An aspartate on a strand, with acidic neighbours and an aromatic-rich loop close by, is the landmark of this site on Chemical-damaging agent resistance protein C from Gammaproteobacteria. Facing it is a 63-residue minibinder with two helices.

Target: MAISLTKGQNVSLSKTDPSLKNVLVGLGWDARSTDGQNFDLDASIFMTKENGKVPSDSYFIFYNQVHSPCGGVEHTGDNLTGGGDGDDESIIVKLDQIQNDIKSLFIAVTIHEAEARRQNFGQVSNAFVRLVNHDTDEEIVRFDLSEDYSTETAMIFGEIYRHNGEWKFRAVGQGYSGGLYALCQQYGVNVG

Starting binder: DDEEADEEFERQYREYRRRLERLMEEYRASTDPRERFRLMEMLFSVAVPIRRLLKAREKRRRQ

Nothing here is measured in a lab: the structures are predicted, and each effect is judged from the computed interface. Every candidate edits the binder and is compared with the parent sequence, the best design so far.

## Candidate 1: positions 34 and 44

Arg34His/Phe44Met leaves computed binding about level. Methionine meets the same target residues as phenylalanine (Asp42, Phe62 and Leu180), and histidine takes over arginine's contact with target Gly192. A flexible hydrophobic side chain can apparently stand in for the ring. The parent sequence stays.

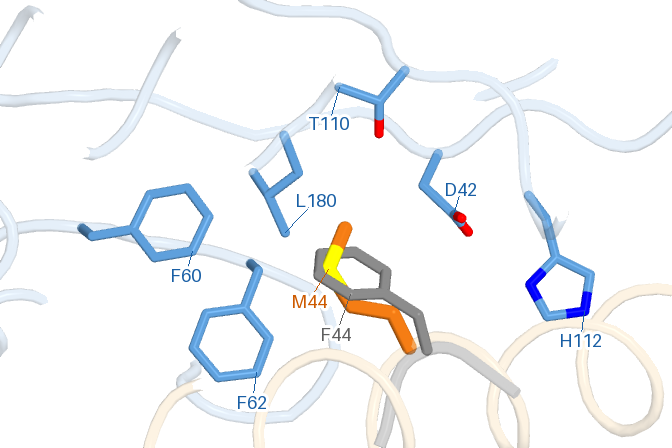
Phe44Met, with the old side chain gray, the new one orange, and target residues including Asp42, Phe62 and Leu180 blue. These views use one predicted model apiece and draw its polar contacts as dashes; a bond that most other predictions lack is treated as absent in the text.

## Candidate 2: positions 40 and 54

Met40Ile/Leu54Val is predicted to be tolerated, without a gain, and is not kept. Isoleucine still rests on target Phe60 but trades Leu180 for Phe62. The shorter valine keeps target Asp78 and loses Leu80. Both positions seem to allow some variation in hydrophobic shape.

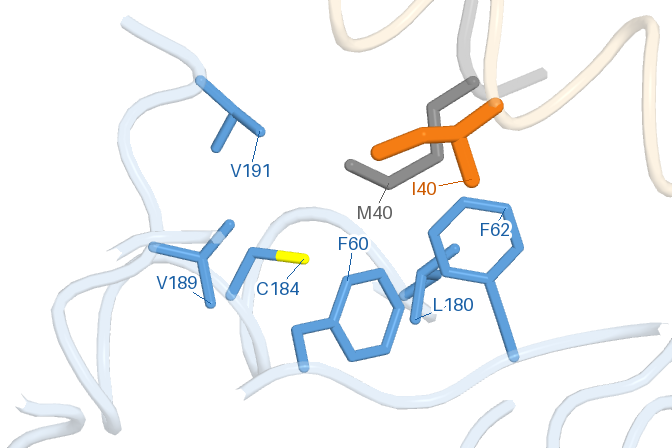
Met40Ile beside target Phe60, Phe62 and Leu180.

## Candidate 3: position 47

With Ala47Val, the modelled interface is essentially unchanged. Either side chain lies against target Tyr63, so the extra bulk appears to fit without adding much. Alanine remains.

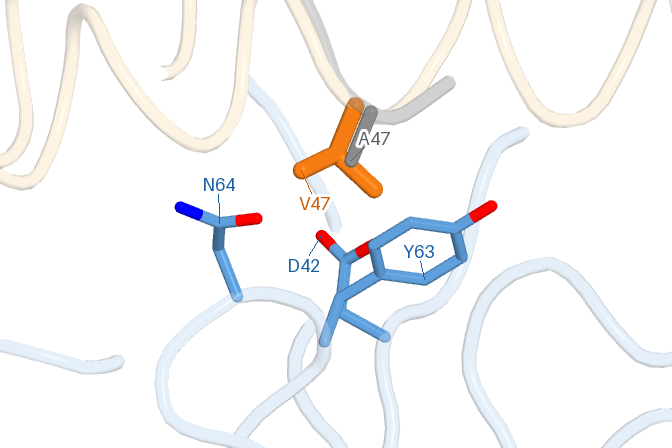
Ala47Val with target Asp42, Tyr63 and Asn64.

## Candidate 4: position 36

Arg36Gln is expected to hurt. Arginine leans on target Asp57 and forms a salt bridge with it, whereas neutral glutamine only grazes it. The lost charge pair is the likely cost, and arginine stays.

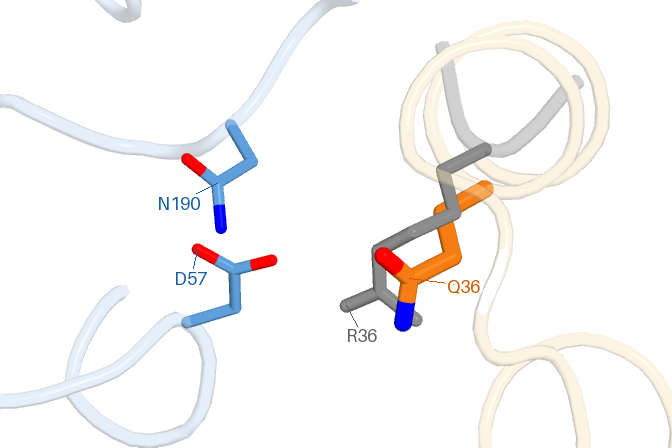
Arg36Gln near target Asp57 and Asn190.

## Candidate 5: position 33

Computed binding goes up with Pro33Gly. Proline, at the start of the binder's second helix, sits against target Asn190 and Val191, which glycine hardly reaches. However, the backbone of binder Thr31 gains a hydrogen bond to target Asn190. Removing the rigid ring may let the adjoining loop settle against the target's tail. This becomes the parent sequence.

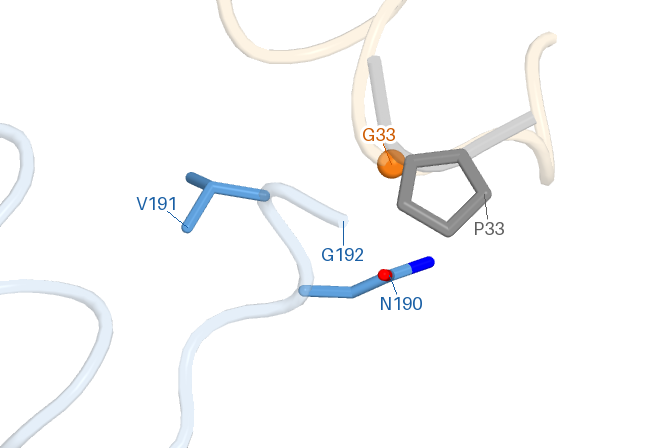
Pro33Gly with target Asn190, Val191 and Gly192.

## Candidate 6: position 37

Phe37Val is predicted to be severely damaging and is dropped. Phenylalanine covers a hydrophobic patch formed by target Leu180, Tyr181 and Val191. With valine, the binder cannot be placed reliably, so there are no new contacts to interpret. Valine is plausibly too short to span the patch.

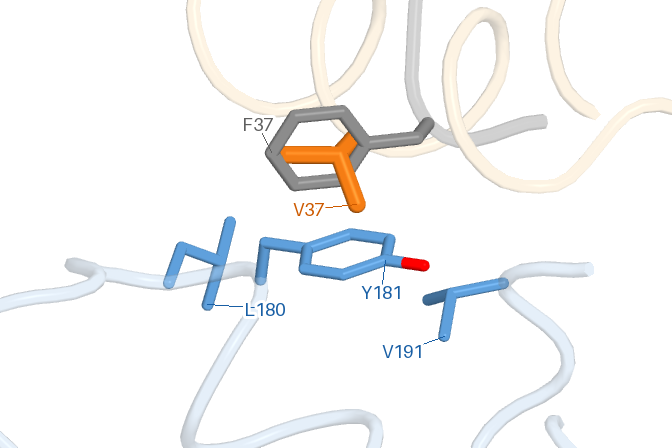
Phe37Val and target Leu180, Tyr181 and Val191.

## Candidate 7: positions 28 and 45

Arg28Thr/Ser45Thr makes no clear difference to computed binding. Binder position 28 gives up faint contact with target Asn64 and Gln65, while position 45 turns a glancing approach to target His112 into a hydrogen bond. That bond brings no evident net benefit, and neither edit is retained.

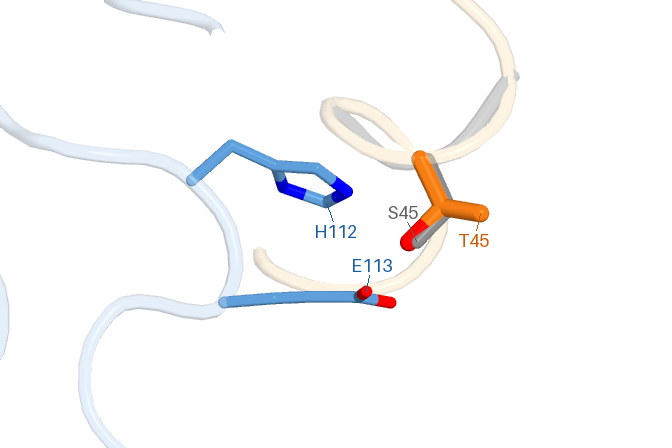
Ser45Thr beside target His112 and Glu113.

## Candidate 8: position 37

The modelled interface deteriorates sharply with Phe37Gln. Glutamine still touches target Tyr181 and Val191, and its backbone hydrogen bonds to Tyr181, but contact with target Leu180 disappears. New hydrogen bonds from binder Gly33 and Arg36 to the target's tail do not compensate. The patch seems to need a broad aromatic face, and the edit is discarded.

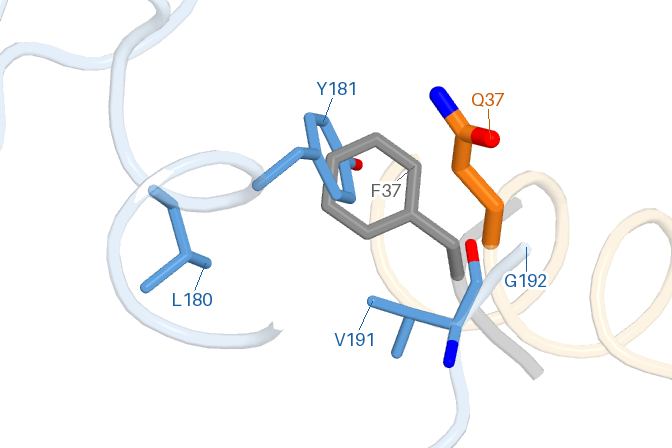
Phe37Gln among target Leu180, Tyr181, Val191 and Gly192.

## Candidate 9: positions 50 and 51

Ile50Thr/Arg51Lys is predicted to bind better. Threonine settles against target Tyr63, which isoleucine only brushes. Lysine preserves arginine's salt bridges to target Asp42 and Glu89 and its contact with Tyr63, while giving up a hydrogen bond to the target's Leu41 backbone. Its compact charged tip may suit this acidic spot, though the pair does not reveal which edit matters. Both enter the parent sequence.

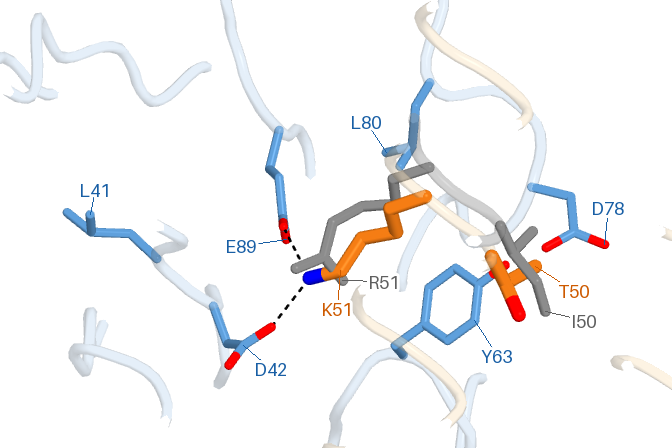
Ile50Thr/Arg51Lys with target Asp42, Tyr63, Asp78 and Glu89.

## Candidate 10: positions 37 and 48

Phe37Tyr/Val48Asn is predicted to be advantageous. Tyrosine keeps the ring on target Leu180, Tyr181 and Val191 and adds a hydrogen bond to the Tyr181 backbone. Asparagine retains valine's contact with target Asp40, leaves His112 and hydrogen bonds to Asp42.

Binder Phe44 and Ser45 now engage target His112, and binder Arg52 no longer sits near the like charge of target Arg117. Any of these changes could contribute, and both edits carry forward.

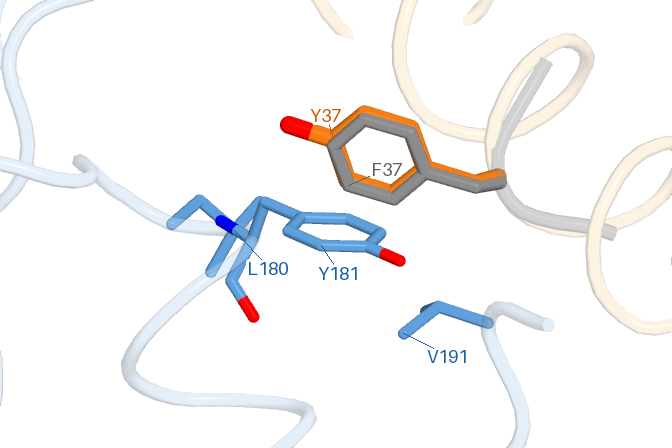
Phe37Tyr with target Leu180, Tyr181 and Val191.

## Candidate 11: position 33

Gly33Leu sends computed binding far down. Leucine makes firmer contact with target Asn190 than glycine does, but the hydrogen bond from the binder's Thr31 backbone to that residue is lost. That bond is also absent with proline, suggesting that bulk here keeps the loop from its preferred position. Glycine stays.

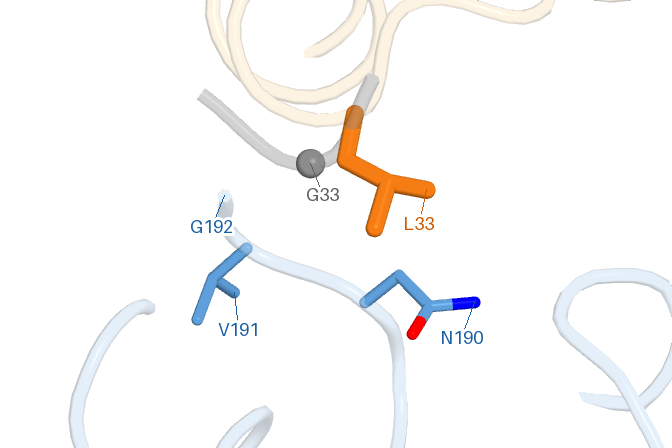
Gly33Leu near target Asn190, Val191 and Gly192.

## Candidate 12: positions 48 and 54

Asn48Lys/Leu54Val is predicted to bind much worse and is set aside. Lysine replaces asparagine's hydrogen bond to target Asp42 with salt bridges to Asp42 and Glu89. Meanwhile, binder Lys51 loses its own bridge to target Asp42 and its contact with Tyr63.

Valine keeps leucine's contacts with target Asp78 and Leu80 and is tolerated in candidate 2. Competition between the lysines is therefore the likelier explanation, although it is not tested alone.

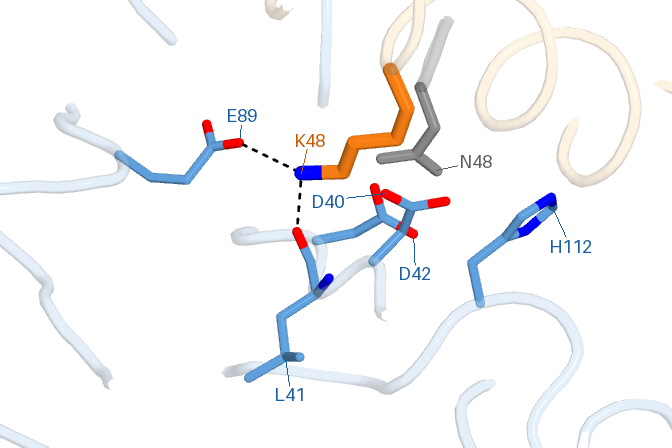
Asn48Lys among target Asp40, Leu41, Asp42 and Glu89.

## Candidate 13: position 51

Computed binding goes down with Lys51Arg. Arginine still meets target Tyr63 and Glu89, but it hydrogen bonds to the target backbone at Gly77 and Asp88, and the salt bridges to Asp42 and Glu89 vanish. Arginine makes those bridges in earlier designs, so its fit may depend on its neighbours. This single reversal supports lysine in the present setting, and lysine remains.

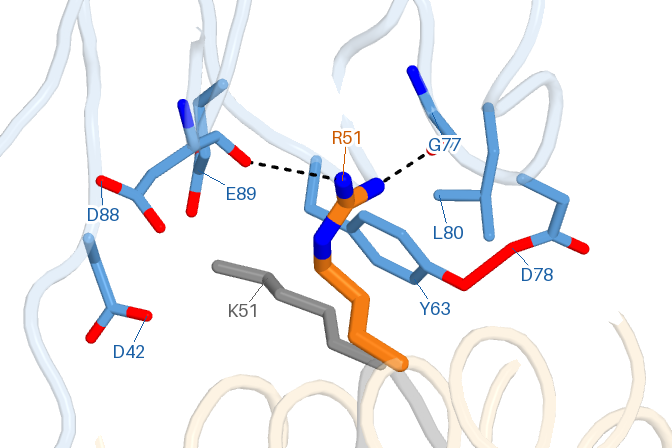
Lys51Arg with target Asp42, Tyr63, Gly77, Asp88 and Glu89.

## Candidate 14: positions 31 and 48

Thr31Ser/Asn48Ala is predicted to be neutral, leaving the parent sequence as it is. Serine preserves the hydrogen bond to target Asn190, which comes from the binder's backbone. Alanine still touches target Asp40 but loses the hydrogen bond to Asp42. That bond seems dispensable, hinting that tyrosine matters more than asparagine in candidate 10.

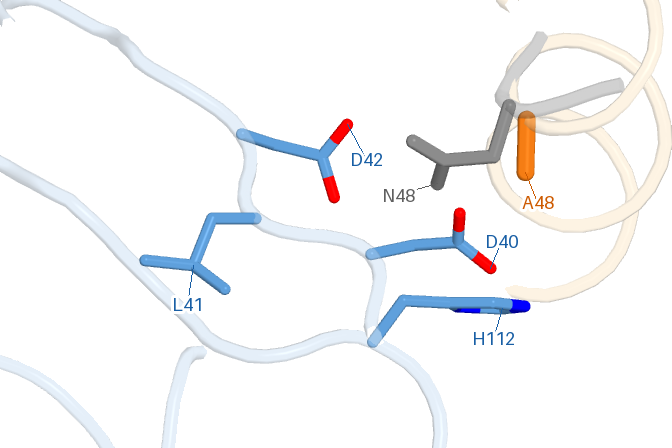
Asn48Ala beside target Asp40, Asp42 and His112.

## Candidate 15: positions 20 and 52

Leu20Val/Arg52Ser is expected to hurt badly and is rejected. In the parent sequence, leucine only skims target Tyr63 and Asn64, while arginine lies against target Asn38 and forms a salt bridge with Asp40. The edited binder has no dependable modelled placement. Losing the charge is a plausible cause, but valine, a poorer helix former than leucine, could also unsettle the binder's fold.

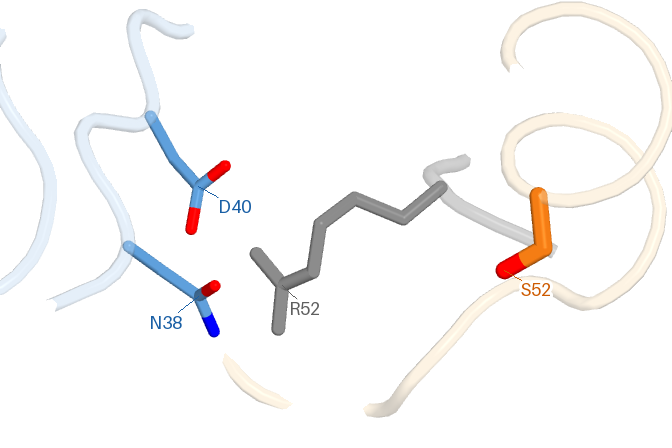
Arg52Ser with target Asn38 and Asp40.

## Candidate 16: positions 27 and 52

With Tyr27Arg/Arg52His, the modelled interface deteriorates. Binder position 27 stays on the fringe of target Asp57 and Phe62. Histidine keeps contact with target Asn38 but offers Asp40 a hydrogen bond in place of a salt bridge. The link from binder Thr31 to target Asn190 also goes. A mostly neutral histidine may serve the acid less well, though either edit could be responsible. Neither is kept.

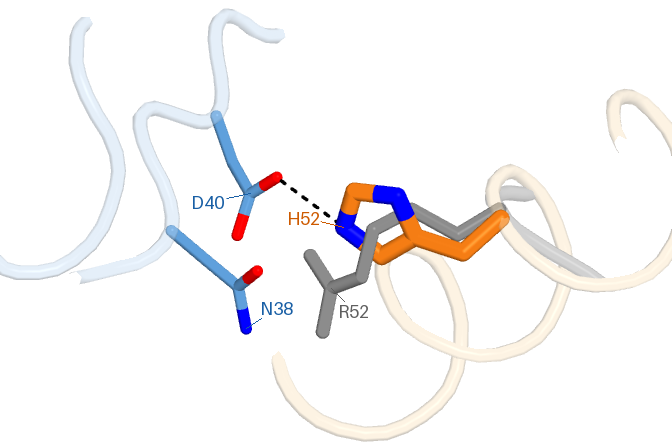
Arg52His near target Asn38 and Asp40.

## What this target wants

The best design is candidate 10, which carries Pro33Gly/Phe37Tyr/Val48Asn/Ile50Thr/Arg51Lys. It is predicted to bind far better than the starting binder, with a confidently modelled interface.

Final binder: DDEEADEEFERQYREYRRRLERLMEEYRASTDGRERYRLMEMLFSVANPTKRLLKAREKRRRQ

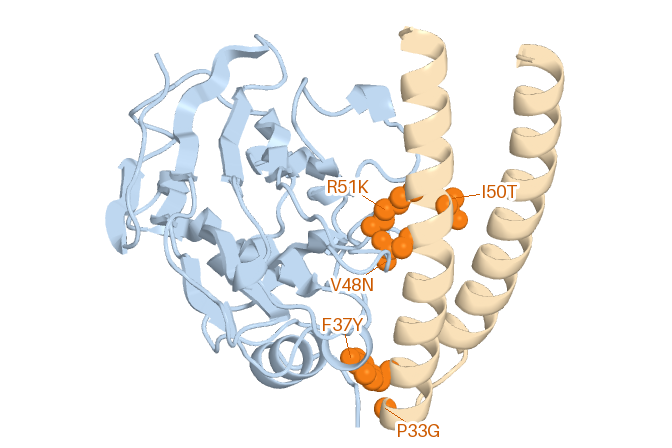
The final complex, with the target pale blue, the binder pale orange, and side chains that differ from the start as orange spheres.

The predictions favor an interface carried mainly by the binder's second helix. Position 37 needs an aromatic ring over target Leu180, Tyr181 and Val191, with tyrosine adding a hydrogen bond. Glycine is preferred at 33, apparently leaving room for the loop to meet target Asn190. Hydrophobic side chains at binder positions 40, 44, 47 and 54 supply packing and accept some changes of shape.

The predictions also favor well-placed positive charges: binder Arg36 for target Asp57, binder Lys51 for target Asp42 and Glu89, and probably binder Arg52 for target Asp40. They argue against valine or glutamine at 37, bulk at 33 and neutralizing 36. Less certainly, since the evidence comes from paired edits, they argue against removing the charge at 52 or adding a competing lysine at 48, where a small neutral side chain is enough.